User: The target is a DUF3303 domain-containing protein from Geodermatophilus obscurus: MEYVALLKFRPSLSPQERDAALMRRASWRYPDGVEVATEYWPLSAEYQVVTAVSADSFAPIMEIVFEWNDVFDISVFPAVSAEEGLRVGPEVFGRLPRMQQPAG
The starting design is a 73-residue minibinder: SEEELEAAEAQLIIRKLRWEIYERLDGFDTEKQIEFQKQLRYLQDQLPDNPSAEDRIAFLQQLKAVADRLAAQ

Computed backbone of the complex, before any changes:
């Protein structure tokens, strides 16, 4: 299963606490069983980390959340890649000729 | 000291609650994962800044109840 995570600093963090959290990232590693497709740190007031990851189970994804939810509000979404979405989407959303065939 | 014993006991309770939650999460389908994360965010928004061990235990107890409910569906 693939996931997208959006991390936003909790409002109570001071600038010094935010800097410390970002430095803490330097020594932290993702849990075993998590594959990281990408991780970006947007230059934004809205989100400070955006990551796309995959894992065979939900538990290691929640390990990330429990480890970092002291400093971030974290939203995690099950997701599909664009390649997979395009493969499945046309069949589901009725844009292919096969989707227009009479129900038999 | 009594304070040190209370802190150690609280950490054991926190570890136990996390283990119990992880056991429930194994096997959640996409719908249950989405609902669990919605409830997690709702409960986390109610935590005070710099939560005490008691606040963290109460949060995890409520979150475990969510995990148990979803696992029973």
């Amino acid at each position: 299963m693939e996931y997208v995570a959006l991390l936003k600093f909790r409002p109570s963090l001071s600038p010094q606490e935010r800097d410390a959290a970002l430095m803490r990232r330097a020594s932290w590693r993702y849990p075993d069983g998590v594959e990281v497709a990408t991780e970006y740190w947007p230059l934004s007031a809205e989100y400070q980390v955006v990551t796309a990851v995959s894992a065979d189970s939900f538990a290691p994804i929640m390990e990330i959340v429990f480890e970092w939810n002291d400093v971030f509000d974290i939203s995690v979404f099950p997701a599909v890649s664009a390649e997979e979405g395009l493969r499945v989407g046309p069949e589901v959303f009725g844009r292919l000729p096969r989707m227009q065939q009479p129900a038999g | 000291s009594e304070e040190e014993l209370e802190a150690a006991e609280a950490q054991l309770i926190i570890r136990k609650l996390r283990w119990e939650i992880y056991e429930r999460l194994d096997g959640f389908d996409t719908e249950k994962q989405i609902e669990f994360q919605k409830q997690l965010r709702y409960l986390q928004d109610q935590l005070p800044d710099n939560p005490s061990a008691e606040d963290r235990i109460a949060f995890l107890q409520q979150l475990k109840a969510v995990a148990d409910r979803l696992a029973a569906q």
Where do they meet?

Advisor: The binder's three helices face a hydrophobic patch formed by the target's helical Phe58, Met62, Val65 and Phe66, beside strands carrying Tyr3, Asp73, Ser75, Val76 and Pro78. All structures and binding outcomes here are computed, not measured.

User: What's the binding outcome of Phe28Tyr in the binder?

Advisor: No meaningful shift is predicted. Either ring packs against target Phe58 from this loop position, so the hydroxyl seems to add little. The starting design remains the incumbent.

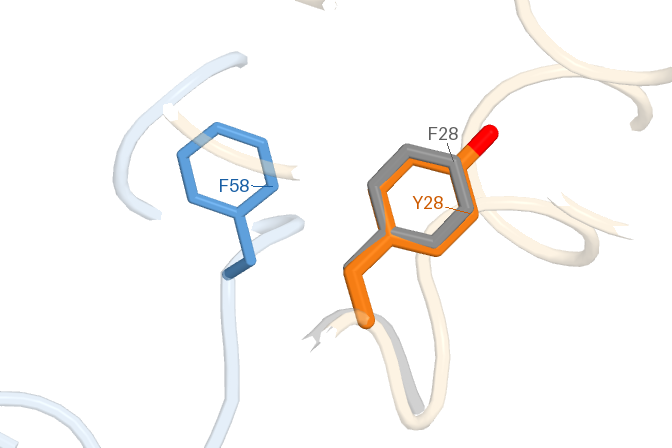
Phe28Tyr beside target Phe58, with the old side chain gray, the new one orange and target residues blue. The close-ups each come from a single predicted structure, whose polar contacts are dashed; the discussion ignores those that don't recur across predictions.

User: After Arg18Met, Phe28Leu and Phe36Leu, does the binder attach better?

Advisor: No, it is predicted to attach less well, with no reliable placement. Arg18 in the first helix lies against target Phe66, while both binder phenylalanines meet target Phe58. Losing two rings may thin that packing, but the replacements cannot be judged separately.

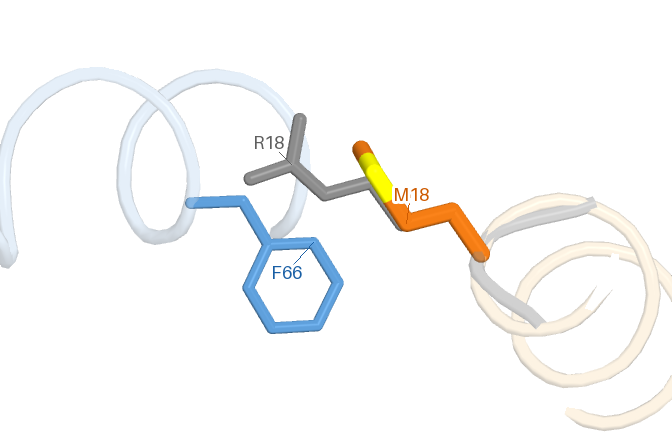
Arg18Met overlaid on the starting pose, near target Phe66.

User: Are Tyr22His, Leu25Val and Gln37Tyr together harmful or helpful?

Advisor: Harmful in the prediction, which leaves the docking uncertain. All three original residues touch target Met62, so shrinking two in the first helix and enlarging one in the second may spoil the fit around it.

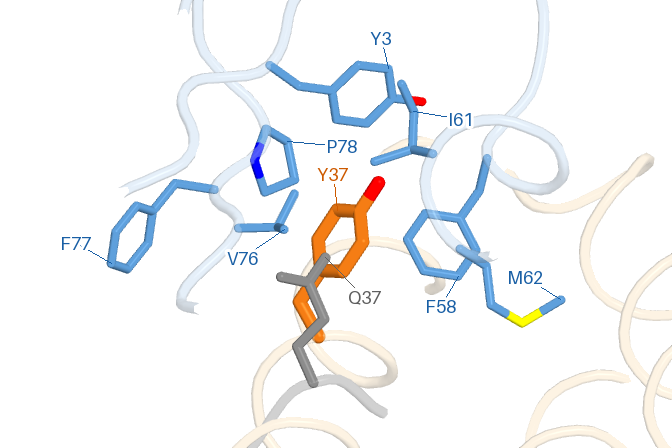
Gln37Tyr among target Phe58, Met62, Val76 and Pro78.

User: Describe the predicted consequence of Gln33Arg with Arg41Ala.

Advisor: Decline. No convincing complex emerges. In the incumbent's second helix, Gln33 hydrogen-bonds to target Tyr3, and Arg41 pairs with target Asp73 and Ser75. Disturbing either polar link could be responsible.

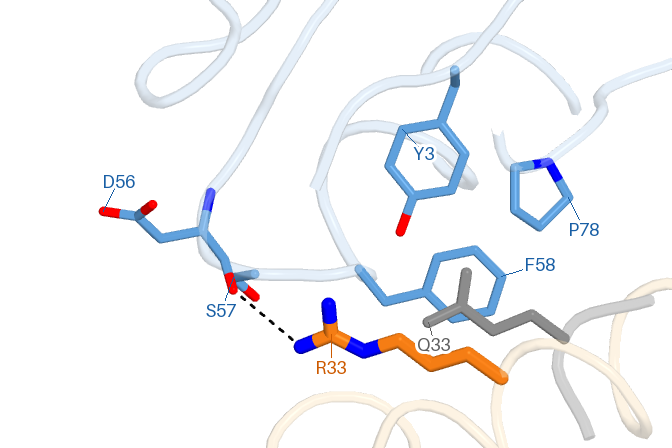
Gln33Arg near target Tyr3, Phe58 and Pro78.

User: Is the interaction likely to be reinforced by Phe28Lys?

Advisor: No, it is predicted to be undermined, and the binder finds no settled position. Since tyrosine is tolerated here, a ring probably covers target Phe58 better than a flexible, charged chain does.

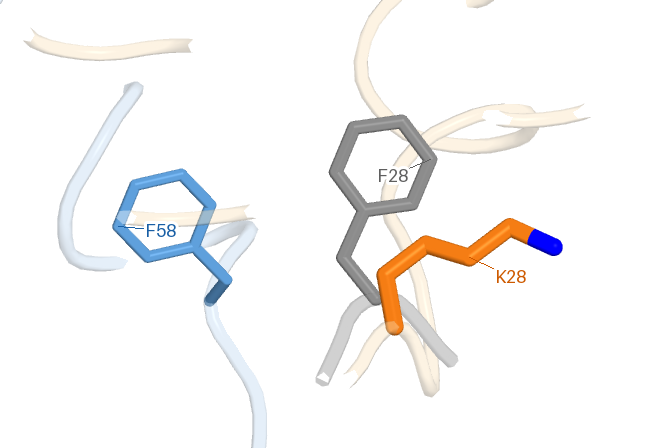
Phe28Lys beside target Phe58.

User: Does the Gln37Leu variant enhance binding?

Advisor: Yes, predicted binding improves greatly, making this the incumbent. Glutamine packs on target Phe58, Met62 and Val76 and hydrogen-bonds to the Val76 backbone. Leucine gives up that bond and sits against Phe58, Val76 and Pro78, a nonpolar setting that probably suits it better. Binder Gln44 also gains a hydrogen bond to the target's Ile74 backbone.

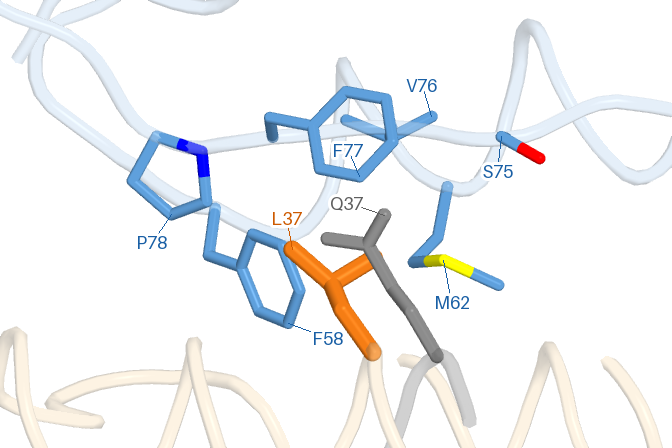
Gln37Leu amid target Phe58, Met62, Val76 and Pro78.

User: What's the outcome of Ala7Glu?

Advisor: No meaningful predicted shift, so the incumbent stays. Neither residue makes lasting contact with the target from this spot in the first helix.

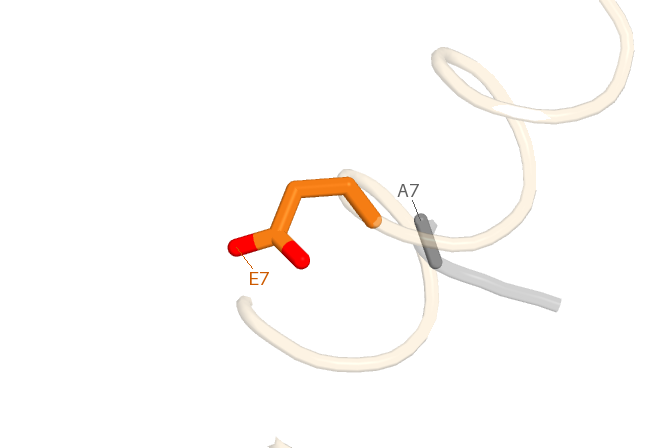
Ala7Glu, with no target residue close enough to draw.

User: Does the binder attach better after Ile34Ala and Arg41Lys?

Advisor: No, less well in the model. Alanine only grazes target Pro78, which isoleucine covers. Lysine keeps the hydrogen bond to target Ser75 but loses arginine's salt bridge to Asp73 and its bond to the Ile74 backbone. Either replacement could contribute.

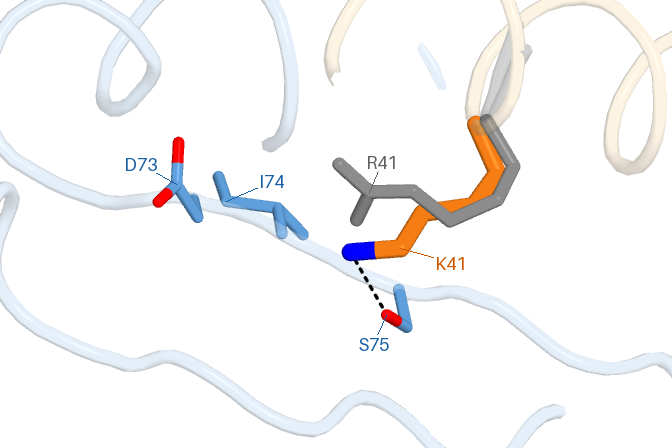
Arg41Lys beside target Asp73, Ile74 and Ser75.

User: Is Leu37Phe harmful or helpful?

Advisor: Harmful, as predicted. The ring keeps leucine's partners and adds target Tyr3 and Met62, but binder Arg41 trades its bonds to target Asp73 and Ser75 for other strand contacts. The extra bulk may shift the helix unfavorably.

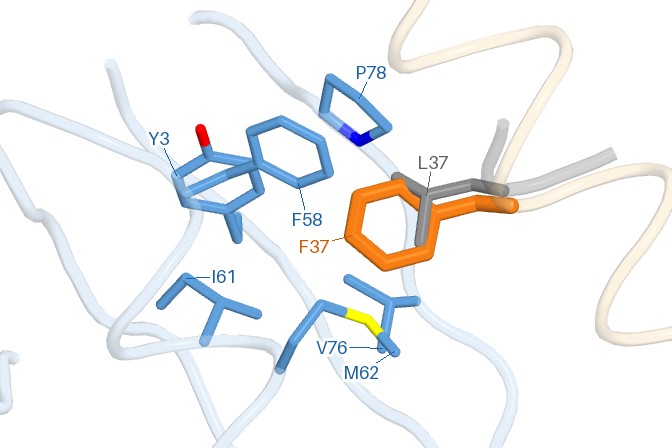
Leu37Phe among target Tyr3, Phe58, Met62, Val76 and Pro78.

User: What is predicted for Arg18Lys, Ile21Leu and Leu40Tyr?

Advisor: Improvement. All three enter the incumbent. Leu40 in the second helix touches only target Met62, whereas tyrosine also spans Val65 and Phe66 and hydrogen-bonds to Asn69, suiting a hydrophobic patch with a polar rim. Lys18 and Leu21 stay against target Phe66, though arginine's bond to its backbone goes. Binder Asp26 gains bonds to target Ser57 and the Ala59 backbone. Tyrosine is a plausible contributor, but its share is not isolated.

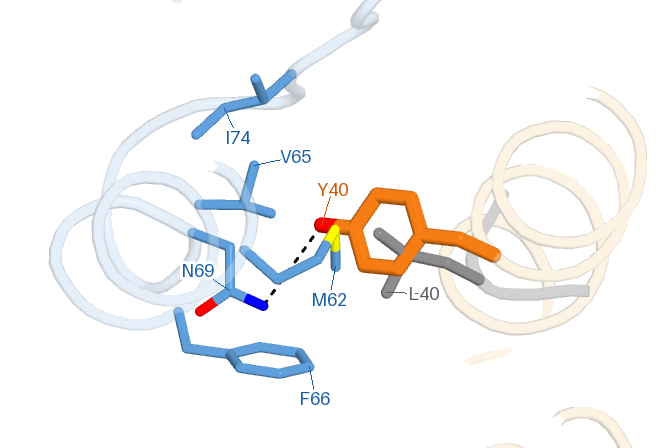
Leu40Tyr beside target Met62, Val65, Phe66 and Asn69.

User: Are Leu21Phe, Gln33Leu and Leu60Lys likely to reinforce the interaction?

Advisor: No, the prediction has it severely undermined, without a dependable binding arrangement. Leu21 and the third helix's Leu60 both meet target Phe66, where added bulk or charge may fit poorly. Leucine also cannot make Gln33's hydrogen bond to target Tyr3.

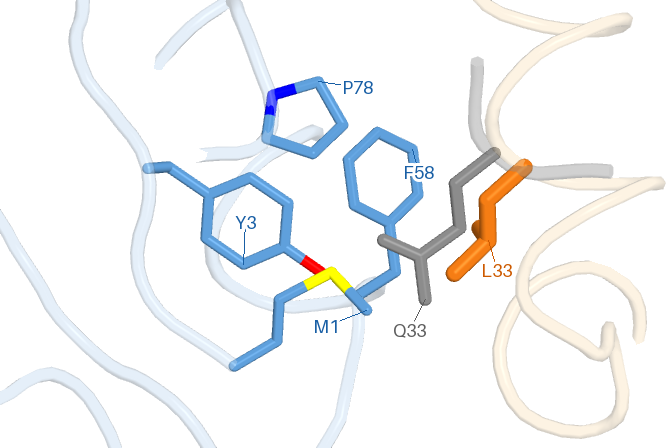
Gln33Leu near target Met1, Tyr3, Phe58 and Pro78.

User: Does Gln33Leu with Leu37Phe enhance binding?

Advisor: No, it reduces predicted binding. Leu33 keeps target Phe58 but loses Tyr3. Phe37 adds target Met62, while binder Tyr40 loses it and binder Asp26 loses its bonds to target Ser57 and Ala59. Phe37 alone is already unfavorable on the earlier incumbent, so the cost of Leu33 is unclear.

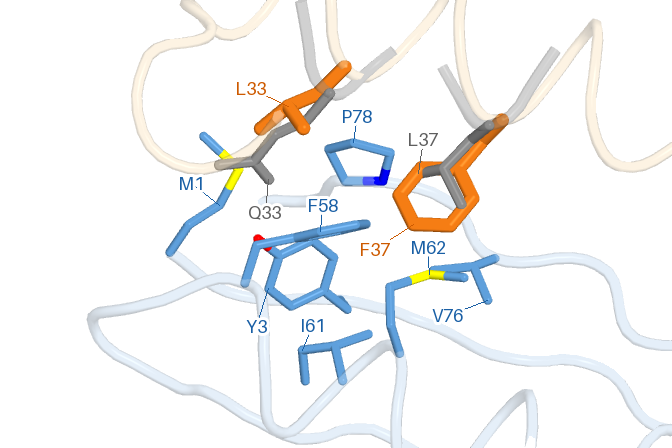
Leu37Phe and Gln33Leu near target Tyr3, Phe58, Met62 and Pro78.

User: What's the binding outcome of Leu21Gln?

Advisor: A large predicted reduction. Glutamine still touches target Phe66, but a polar amide is probably a poorer partner for that ring than leucine. Nearby, binder Tyr22 loses its contact with target Met62.

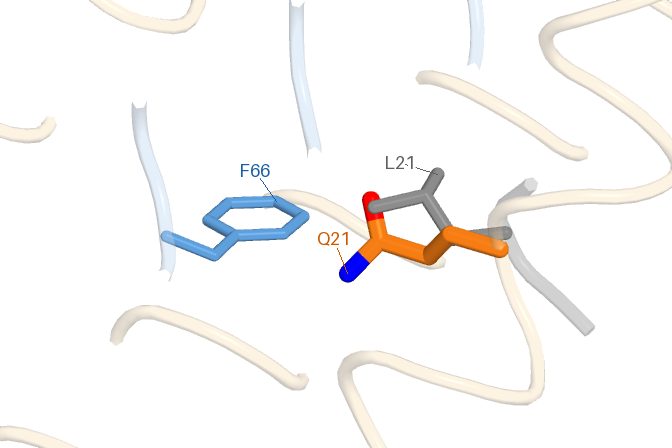
Leu21Gln against target Phe66.

User: After Phe28Leu and Tyr40Thr, does the binder attach better?

Advisor: No, far less well in the model, with no trustworthy placement. Threonine is probably too short to reproduce tyrosine's reach from target Met62 to Asn69, and Leu28 removes a ring beside target Phe58. Both may matter.

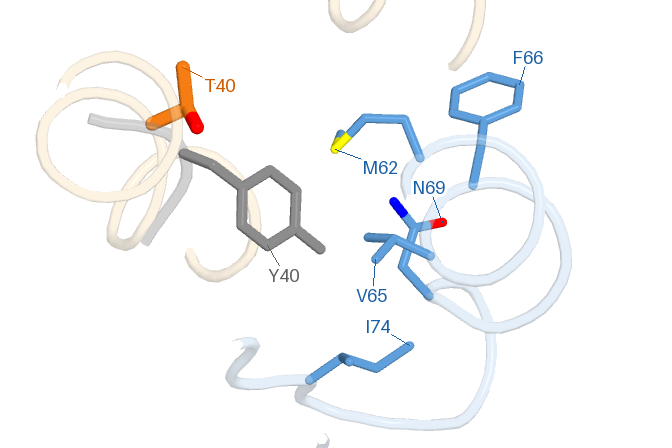
Tyr40Thr near target Met62, Val65, Phe66 and Asn69.

User: Is the combination of Tyr22Gly, Leu25Val and Phe59Val harmful or helpful?

Advisor: Very harmful, by prediction. Tyr22 covers target Ala59, Met62, Glu63 and Phe66, whereas glycine merely brushes Ala59 and may loosen the helix. Val25 retains target Phe58 and Met62, and Val59 in the third helix loses faint contacts with target Phe66 and Asn69. Removing tyrosine is the likeliest cause, though not isolated.

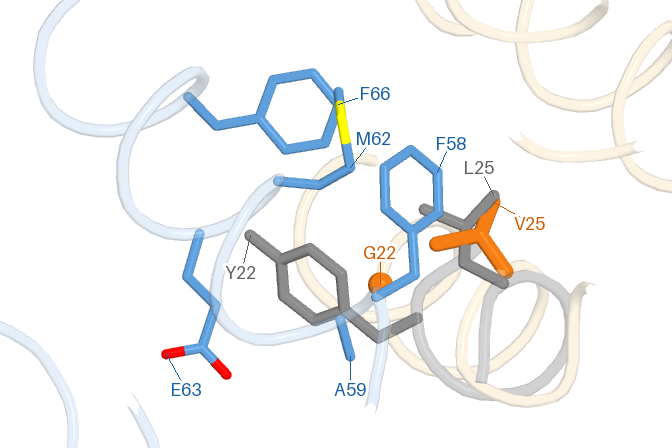
Leu25Val and Tyr22Gly facing target Phe58, Ala59, Met62, Glu63 and Phe66.

User: What verdict describes the prediction for Leu25Ile with Arg41Lys?

Advisor: Improvement. Both join the incumbent. Isoleucine keeps target Phe58 and Met62 and adds Ala59, which binder Asp26 now packs against too. Lysine gives up arginine's hydrogen bond to target Ser75 and only skims that strand. Snugger packing at position 25 may explain the gain, but neither replacement is seen alone.

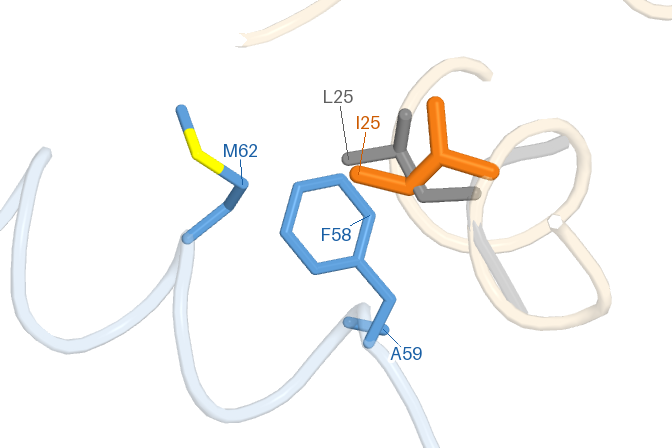
Leu25Ile against target Phe58, Ala59 and Met62.

User: Is Tyr22His likely to reinforce the interaction?

Advisor: No, it is predicted to undermine it badly. Histidine keeps only target Ala59, losing Met62, Glu63 and Phe66, and binder Tyr40 loses target Phe66 and Asn69. The smaller, more polar ring seems unable to support this stretch of interface.

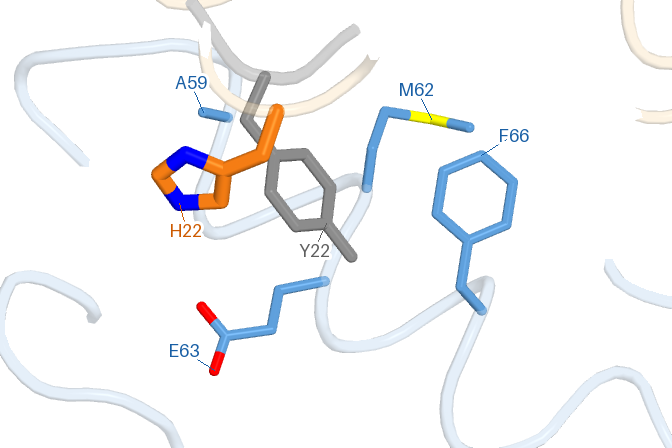
Tyr22His beside target Ala59, Met62, Glu63 and Phe66.

User: Does the variant with Leu37Trp and Tyr40Lys enhance binding?

Advisor: No, predicted binding falls sharply, and the docking is unresolved. Tryptophan may crowd leucine's space between target Phe58, Val76 and Pro78, while lysine brings charge to the hydrophobic patch that tyrosine covers.

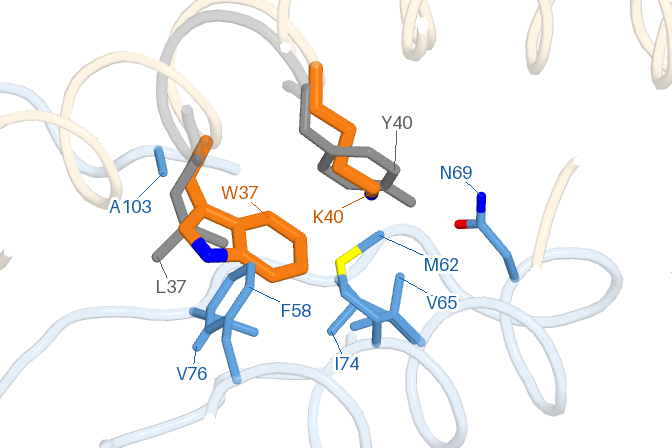
Leu37Trp and Tyr40Lys near target Phe58, Met62, Val65, Asn69 and Val76.

User: What's the outcome of Glu31Lys, Asp49Asn and Leu60Gln?

Advisor: A predicted reduction. In the binder's loop, Asn49 keeps a backbone bond to target Arg10 and contact with Ser12, but loses aspartate's salt bridge to Arg10. Gln60 only grazes target Phe66, where leucine packs, and Lys31 loses a marginal contact with target Arg95. The first two losses look more important, though they are not separated.

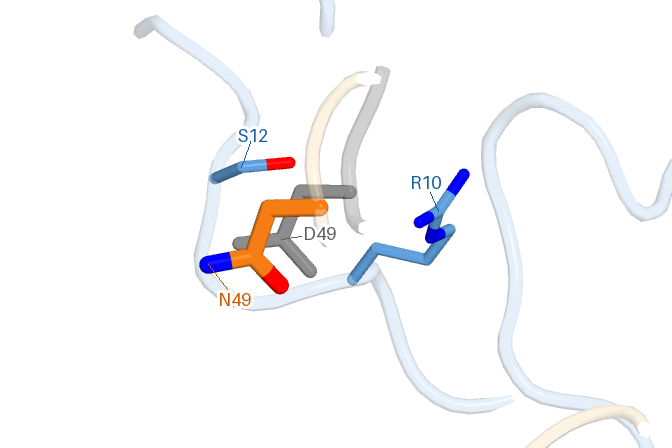
Asp49Asn beside target Arg10 and Ser12.

User: Which design is best overall?

Advisor: The one carrying Arg18Lys, Ile21Leu, Leu25Ile, Gln37Leu, Leu40Tyr and Arg41Lys. It is predicted to bind far better than the start, through a confidently modelled interface.

Its sequence is: SEEELEAAEAQLIIRKLKWELYERIDGFDTEKQIEFLKQYKYLQDQLPDNPSAEDRIAFLQQLKAVADRLAAQ

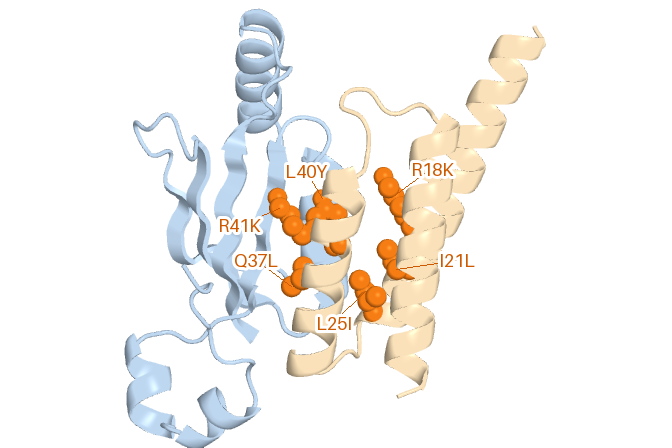
The whole final complex, with the target pale blue, the binder pale orange and side chains differing from the start as orange spheres.

User: What does this target want from a binder?

Advisor: The predictions favor close hydrophobic packing over target Phe58, Met62 and Phe66. Single replacements give the clearest evidence: leucine rather than glutamine or phenylalanine at binder position 37, leucine rather than glutamine at 21, tyrosine rather than histidine at 22, and an aromatic ring rather than lysine at 28.

Combined replacements support, less firmly, binder Tyr40 reaching target Asn69, Ile25 and Phe36 against target Phe58 and Met62, Ile34 on target Pro78, and Leu60 on target Phe66. Around the rim, the best model pairs binder Asp26 with target Ser57, Gln33 with target Tyr3, and Asp49 with target Arg10. It manages without a salt bridge at binder position 41.

The changes to avoid, on these predictions, are polar or charged replacements of the hydrophobic contact residues, smaller side chains at binder positions 22 and 40, and bulky rings at 37.